# Mutational analysis of a minibinder designed against a Streptomyces phosphotransferase

The starting design is a 63-residue, three-helix minibinder modelled against a Streptomyces phosphotransferase, shown here as a sequence that may be one domain of the enzyme. All structures and outcomes below are computational predictions, not experimental measurements.

Target: MTPDDDKEITALAGTLMRAYGLEPAEVTQIHGGTSTDNYRVTTHDGGVPWFAKVYRDVAQLPRERAAVELAEYARHGAVPVPAVRRTVDGDLVEAGGRLSMSLWEYIPDVHTAEGPMTNDRWRPGG

Starting design: SIREMIILTLAYGEPPDSNKEFIKMLRKEAEDNGDEEGLELVKKLKKANKKREKAMGIDSDDD

The two are predicted to dock like this:
């Protein structure tokens, strides 16, 4: 963990409290070579974990908003994608504060960078 | 799988440059693999994108 990661995690915790009304308990970075910093977030109320996607480059926000919007429309059209949590103001993407981000239902079997696009059913001992 | 590609691209990973181009790529992937269930997901995703474009004022009828 670098000093820049500490500052971002601190800012993320503040954003989760202010913009989403959540009280984060653990924040664990999900590493990968992406344009975003991704985190698994648990909360003190014992609810389901969240996937926090922090955007490094605000110039990417139009692409990110389009993707978030499509995912939400797709979910309502019976495509099995994670739900997006809206901010307390009802926004799909938080962009009015220190961080720009989106917050998603955490699905434990899909998020890894090591096997992102393959449906690999490899078994041990084979 | 088509489902995993959708989740990783739209939610957890790098967003596409264009939602329309992404959907076209998914359709080809599903066709190349004979993935009937994947093709059904692609149809639903395309319909969702048309609804999104209409709601957001992106006029796809002009293009």
């Amino acid at each position: 963990m670098t000093p820049d990661d500490d500052k971002e995690i601190t800012a993320l915790a503040g954003t989760l409290m202010r913009a989403y009304g959540l009280e984060p308990a653990e924040v664990t970075q999900i590493h990968g070579g992406t344009s975003t910093d991704n985190y698994r977030v648990t909360t003190h109320d014992g609810g389901v974990p969240w996937f926090a996607k922090v955007y490094r480059d605000v110039a990417q926000l139009p692409r990110e908003r389009a993707a978030v919007e499509l995912a939400e429309y797709a979910r309502h059209g019976a495509v099995p994608v994670p739900a997006v949590r809206r901010t307390v103001d009802g926004d799909l993407v938080e962009a009015g504060g220190r961080l720009s981000m989106s917050l998603w239902e955490y699905i434990p079997d899909v998020h890894t960078a090591e096997g992102p696009m393959t449906n690999d059913r490899w078994r041990p001992g084979g | 799988s088509i489902r995993e590609m959708i989740i990783l691209t739209l939610a957890y990973g790098e967003p596409p440059d264009s939602n329309k181009e992404f959907i076209k790529m998914l359709r080809k992937e599903a066709e190349d693999n004979g993935d009937e269930e994947g093709l059904e997901l692609v149809k639903k995703l395309k319909k969702a994108n048309k609804k999104r474009e209409k709601a957001m004022g992106i006029d796809s009828d002009d293009d």

The binder's first helix lies along target Pro80, Val81, Pro82 and Val110, and ends with Tyr12 beside target Phe51 and His111. The following loop reaches target Ser35, Lys53 and Arg63. The second and third helices meet a target helix bearing Ala66, Glu69, Leu70 and Tyr73. Each variant is made from the best design so far, called the reference, and compared with it. All mutations are in the binder.

## 1. Proline 15 to alanine

Pro15, in the loop after the first helix, rests against target Arg63 and Glu64. In simulations of the complex, the alanine variant is predicted to bind about as favorably as the reference, which is retained. Ala15 keeps these contacts and adds a backbone hydrogen bond to target Glu64, perhaps offsetting the lost rigidity of proline.

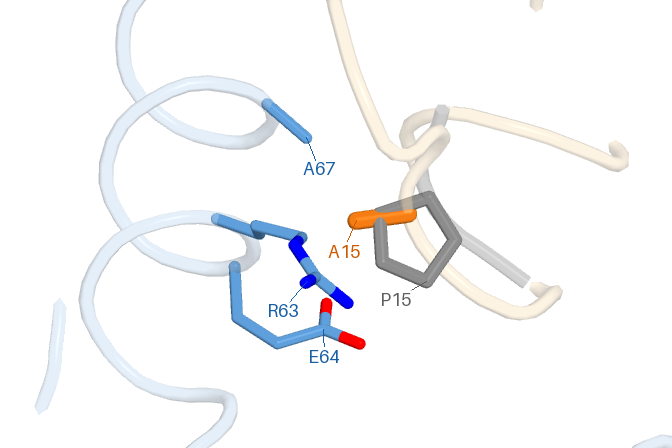
Proline 15 to alanine near target Arg63, Glu64 and Ala67, with the old side chain in gray, the new one in orange and target residues in blue. Throughout, dashed lines are the polar contacts of just the one model drawn; only those that persist from model to model count as bonds in the text.

## 2. Lysine 44 to arginine

Lys44, on the third helix, only grazes target Gly77, Ala78 and Val79. Relative to the reference, arginine seems to leave predicted complex formation unaffected, and it is not kept. Arg44 lies against target Ala78 and Val79 and hydrogen-bonds to the Ala78 backbone. That bond may be worth little more than the bonds to water it replaces.

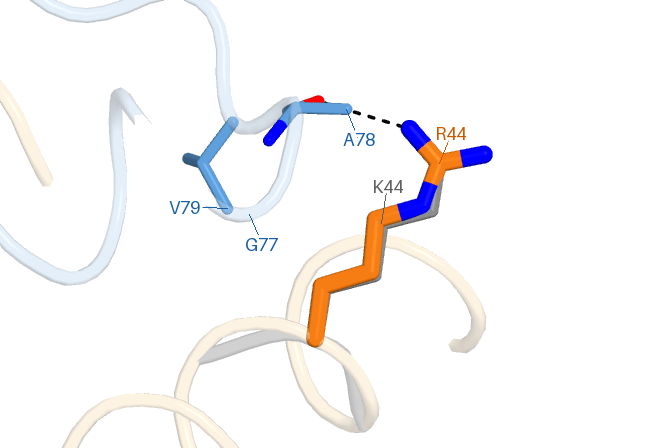
Lysine 44 to arginine beside target Gly77, Ala78 and Val79.

## 3. Leucine 41 to isoleucine and leucine 45 to phenylalanine

On the third helix, Leu41 contacts target Pro80 and Leu45 contacts target Leu70. The pair of mutations is a predicted loss for binding and is discarded. Phe45 reaches target Ala74 as well as Leu70, but Ile41 merely brushes target Val79. Binder Arg3 and Asn19 lose their hydrogen bonds to the target backbone, and Ile7 loses target Val81. These scattered changes suggest a shift in seating, which cannot be assigned to either mutation alone.

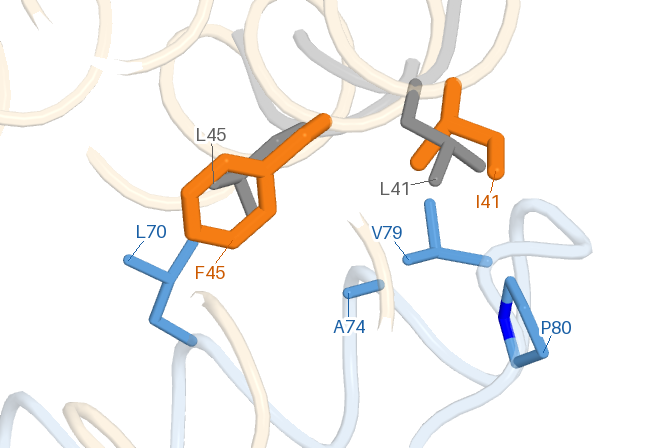
Leucine 41 to isoleucine and leucine 45 to phenylalanine, with target Leu70, Ala74, Val79 and Pro80.

## 4. Methionine 5 to leucine

Met5, on the first helix, has no persistent contact with the target. The leucine variant is computed to bind about as well as the reference, which stays in place. Leu5 also lacks a lasting contact, so this exchange of nonpolar side chains probably leaves the interface undisturbed.

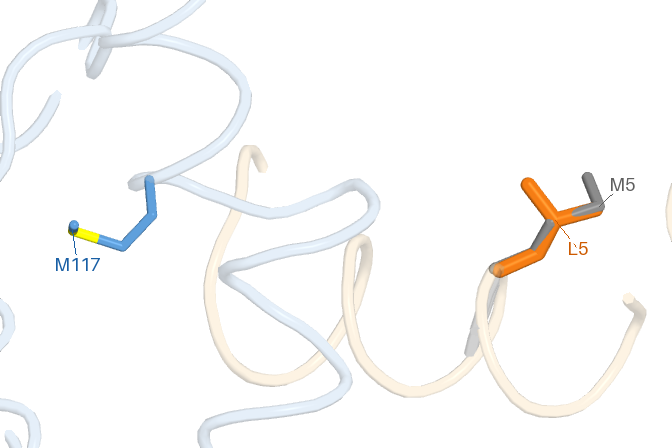
Methionine 5 to leucine, with target Met117.

## 5. Leucine 8 to isoleucine and asparagine 19 to aspartate

Leu8 sits against target Val110. Asn19, on the second helix, touches target Leu70 and hydrogen-bonds to the backbone of target Ala66. Together the mutations seem to have little effect on modelled complex formation, and neither is retained. Ile8 only skims target Val110 and His111. Asp19 keeps Leu70 but, with no side-chain donor, loses the hydrogen bond. The salt bridge from binder Arg52 to target Glu69 also disappears, suggesting that these polar links are dispensable.

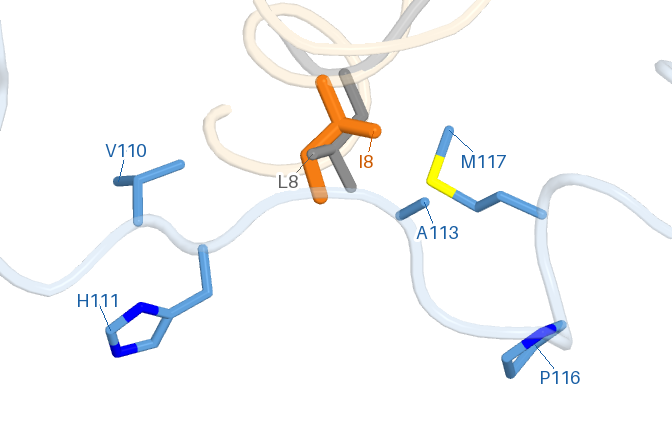
Leucine 8 to isoleucine near target Val110, His111, Pro116 and Met117.

## 6. Glutamate 4 to lysine and glutamate 14 to alanine

Glu4 has no stable target contact, while Glu14 hydrogen-bonds to the side chain and backbone of target Ser35. The combination is predicted to be binding-neutral, and the reference stands. Lys4 lightly touches target Val110 and Glu114, and Ala14 barely reaches target Ser35. Either the lost hydrogen bonds contribute little or the mutations offset each other.

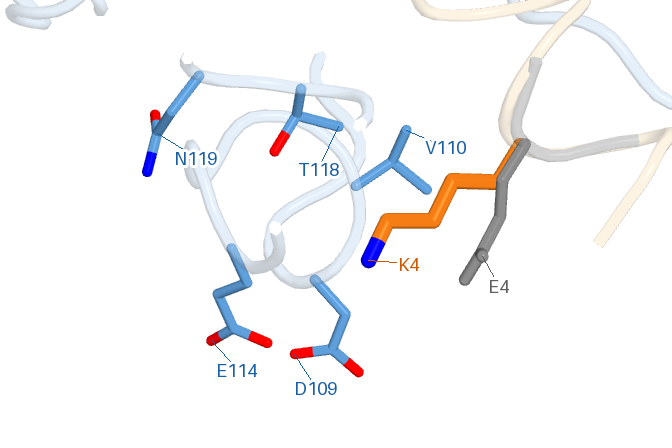
Glutamate 4 to lysine near target Asp109, Val110 and Glu114.

## 7. Arginine 3 to leucine and leucine 8 to methionine

Arg3 lies against target Pro80 and hydrogen-bonds to its backbone, and Leu8 contacts target Val110. This variant is predicted to bind more favorably than the reference, so both mutations are carried forward. Leu3 keeps the Pro80 contact without the hydrogen bond, Met8 has no steady partner in this model, and binder Lys44 settles against target Val79. Leucine may suit the nonpolar proline ring better than a charged side chain does, but neither mutation is tested alone.

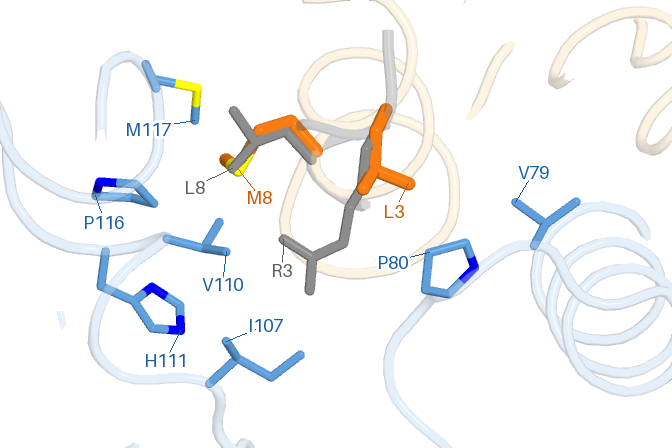
Arginine 3 to leucine and leucine 8 to methionine, with target Val79, Pro80, Val110, Pro116 and Met117.

## 8. Glutamate 14 to valine

In the new reference, Glu14 hydrogen-bonds to target Thr34 and Ser35 and forms a salt bridge with target Arg63. Valine appears to leave predicted complex formation essentially unchanged and is not adopted. Val14 makes only glancing contact with those residues, while binder Met8 meets target Val110. As in variant 6, the glutamate seems replaceable, possibly because its bonds barely repay the cost of shedding water.

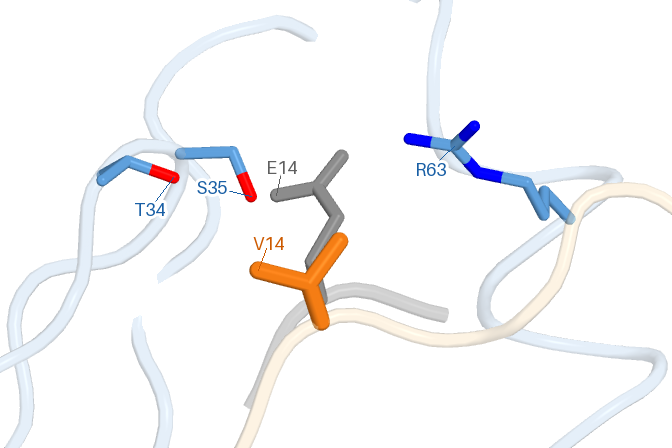
Glutamate 14 to valine beside target Thr34, Ser35 and Arg63.

## 9. Tyrosine 12 to phenylalanine and glutamate 14 to methionine

Tyr12 nestles among target Phe51, Pro82 and His111 and hydrogen-bonds to the backbone of target Glu105 and Ile107. Glu14 engages target Thr34, Ser35 and Arg63. The double mutation is an expected loss for binding and is dropped. Phe12 retains Phe51 and His111 but loses Pro82 and, lacking a hydroxyl, the hydrogen bonds. Met14 only brushes Ser35 and Arg63. Because position 14 tolerates other nonpolar residues, the missing hydroxyl is the likelier cause, although this variant does not isolate it.

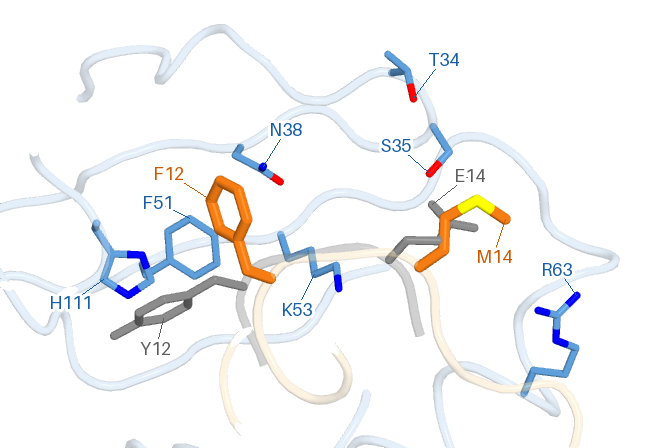
Tyrosine 12 to phenylalanine and glutamate 14 to methionine, with target Ser35, Phe51, Arg63 and His111.

## 10. Asparagine 19 to glycine

Asn19 contacts target Leu70 and donates a hydrogen bond to the backbone of target Ala66. In the modelled complex, the glycine variant binds about as favorably as the reference and is set aside. Gly19 has no lasting target contact, the salt bridge from binder Arg52 to target Glu69 is lost, and binder Lys44 gains target Ala78. Asparagine apparently contributes little here, consistent with variant 5.

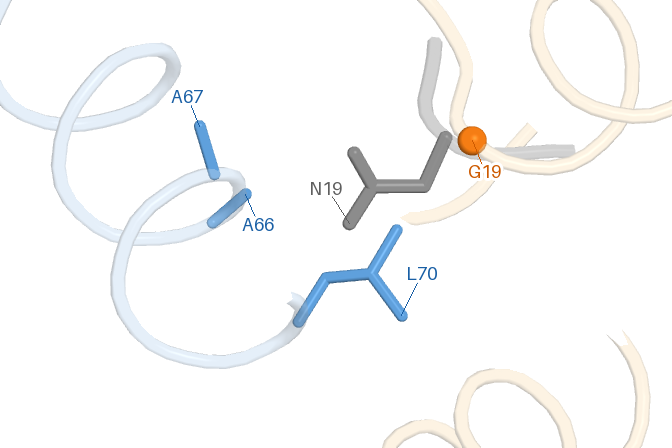
Asparagine 19 to glycine near target Ala66, Ala67 and Leu70.

## 11. Asparagine 19 to arginine

The same asparagine, with its links to target Ala66 and Leu70, is now replaced by a longer, positively charged residue. Relative to the reference, arginine seems to favor complex formation in the model, and this variant becomes the reference. Arg19 gives up the hydrogen bond and lies across both Ala66 and Leu70. No new salt bridge appears, so the benefit plausibly comes from covering more of this nonpolar patch.

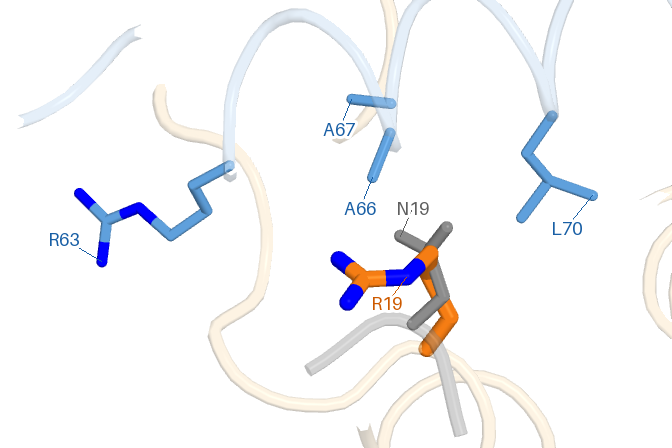
Asparagine 19 to arginine, with target Arg63, Ala66, Ala67 and Leu70.

## 12. Alanine 48 to tyrosine

Ala48, on the third helix, fits against target Tyr73 and Ala74. Tyrosine is a predicted loss for binding, so alanine stays. Tyr48 keeps both partners and extends to target Gly77, so lost contacts do not explain the result. The ring may be too bulky for a place where the helices approach closely.

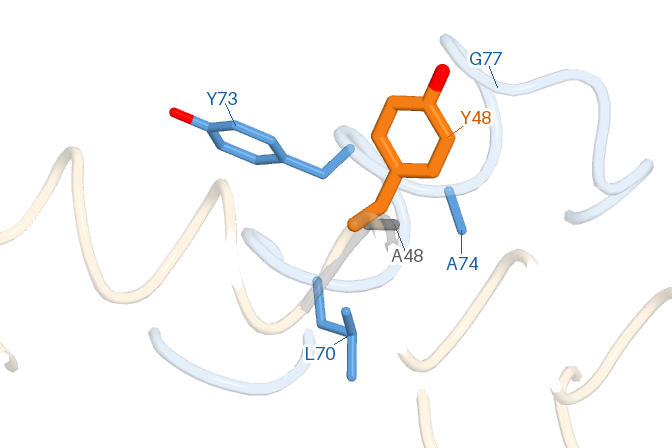
Alanine 48 to tyrosine against target Leu70, Tyr73, Ala74 and Gly77.

## 13. Arginine 19 to histidine and arginine 52 to tyrosine

Arg19 covers target Ala66 and Leu70. Arg52 runs along target Glu69, Leu70 and Tyr73 and forms a salt bridge with Glu69. The variant is computed to bind about as well as the reference, and both arginines are kept. His19 covers the same patch, while Tyr52 contacts target Ala66, Glu69 and Tyr73 without a salt bridge. Surface coverage may matter more than charge at these positions, though opposing effects could also cancel.

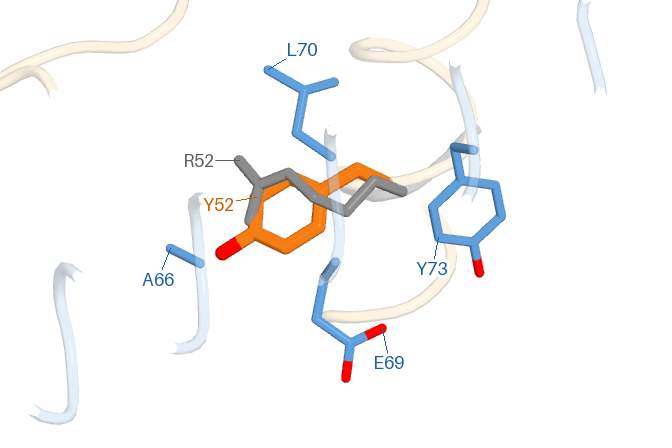
Arginine 52 to tyrosine near target Ala66, Glu69, Leu70 and Tyr73.

## 14. Isoleucine 7 to leucine

Ile7, on the first helix, sits among target Val81, Pro82 and Val110. Leucine seems to disfavor predicted complex formation and is not carried forward. Leu7 retains Val81 and Pro82 but loses Val110. The residues are isomers, so the difference probably lies in shape, with isoleucine's branch near the backbone fitting this site better.

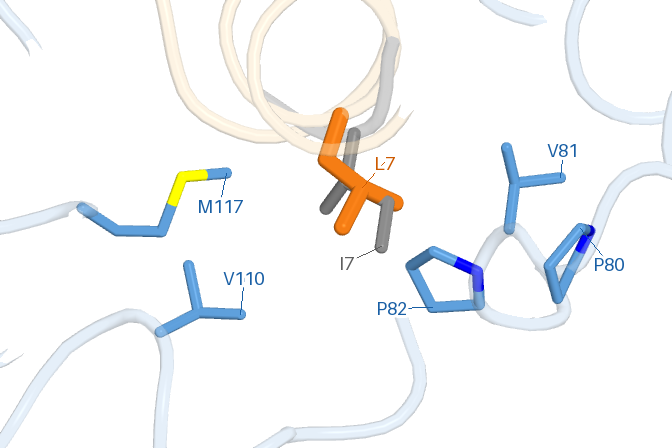
Isoleucine 7 to leucine among target Val81, Pro82 and Val110.

## 15. Leucine 3 to valine and leucine 45 to phenylalanine

Leu3 rests on target Pro80 and Leu45 on target Leu70. This pairing is a computed loss for binding, leaving the reference unchanged. Val3 still meets Pro80, and Phe45 again adds target Ala74. Binder Tyr12 gains a backbone hydrogen bond to target Asn38, but Arg19 loses target Ala66 and Lys44 loses target Val79. Phe45 is shared with variant 3, which suggests that its bulk disturbs the fit, although it is never tested alone.

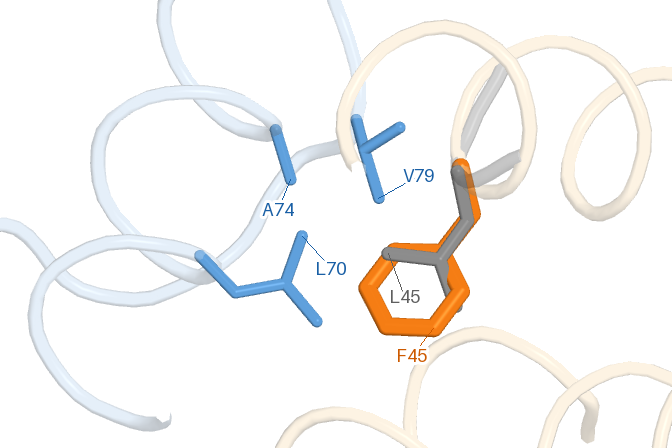
Leucine 45 to phenylalanine, with target Leu70, Ala74 and Val79.

## 16. Tyrosine 12 to glutamate

Tyr12 contacts target Phe51, Pro82, Val110 and His111 and hydrogen-bonds to the backbone of target Glu105 and Ile107. The glutamate variant is modelled to bind less favorably than the reference, so tyrosine remains. Glu12 keeps Phe51 and hydrogen-bonds to His111, but loses Pro82, Val110 and the backbone bonds. Binder Ala11 also loses target Pro82. Together with variant 9, this suggests that the site needs both a ring and a hydroxyl donor.

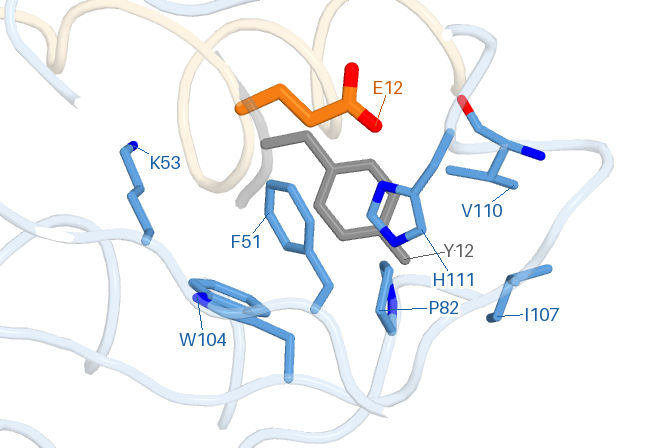
Tyrosine 12 to glutamate among target Phe51, Pro82, Ile107, Val110 and His111.

## 17. Methionine 8 to glutamine and glycine 13 to methionine

In the current reference, Met8 lies against target Val110, Pro116 and Met117, and Gly13 makes a backbone hydrogen bond to target Lys53. The mutations seem to disfavor modelled complex formation, and neither is kept. Gln8 touches Val110 and hydrogen-bonds to its backbone but loses Pro116 and Met117. Met13 preserves the Lys53 bond and reaches Met117, while binder Ala11 loses target Pro82. The cost could come from a polar residue on a nonpolar patch, from strain in a loop deprived of glycine, or both.

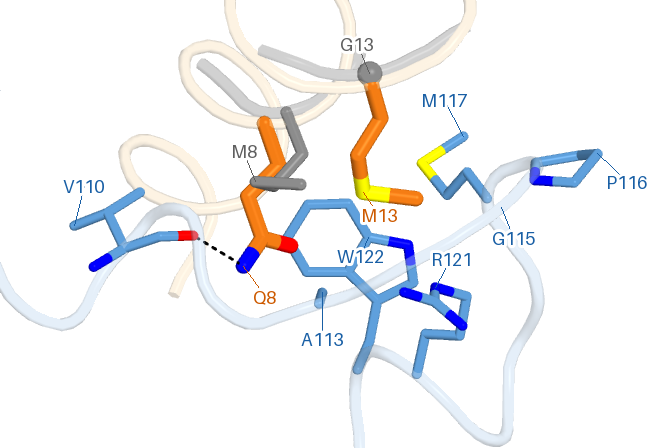
Methionine 8 to glutamine and glycine 13 to methionine, with target Val110, Pro116, Met117 and Trp122.

## The final design and what the target favors

The best design is variant 11, which combines arginine 3 to leucine, leucine 8 to methionine and asparagine 19 to arginine. It is predicted to bind far more favorably than the starting design, with a confidently modelled interface.

Final design: SILEMIIMTLAYGEPPDSRKEFIKMLRKEAEDNGDEEGLELVKKLKKANKKREKAMGIDSDDD

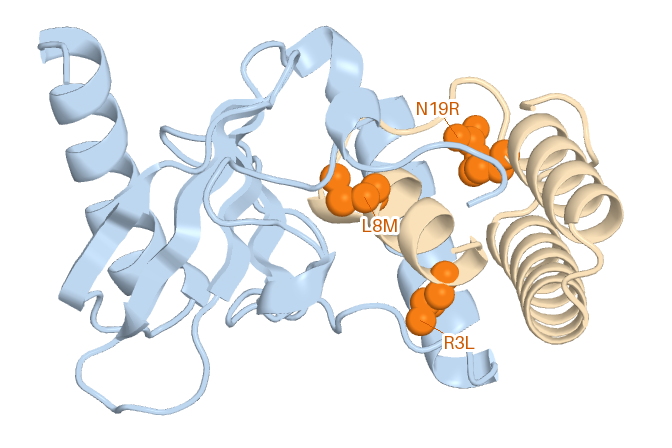
The final complex, with the target in pale blue, the binder in pale orange and side chains that differ from the start as orange spheres.

The predictions favor a closely fitted, largely nonpolar interface anchored by the binder's first helix. They prefer tyrosine at position 12, with its ring near target Phe51 and His111 and its hydroxyl reaching the target backbone, and isoleucine at position 7 between target Pro82 and Val110. Leu3 and Met8, facing target Pro80 and the Val110, Pro116 and Met117 patch respectively, are favored as a pair. Position 19 benefits from a side chain large enough to cover target Ala66 and Leu70, while position 48 is better left small. Binder Leu10 and Ala11 also contact the target throughout but are untested.

The polar bonds of Glu14 and Arg52 appear replaceable, and an added hydrogen bond at position 15 or 44 brings no predicted gain. The models argue against leucine at position 7, glutamate at position 12 and tyrosine at position 48. On the less direct evidence of paired mutations, they also disfavor phenylalanine at position 12 or 45, and glutamine at position 8 combined with methionine at position 13.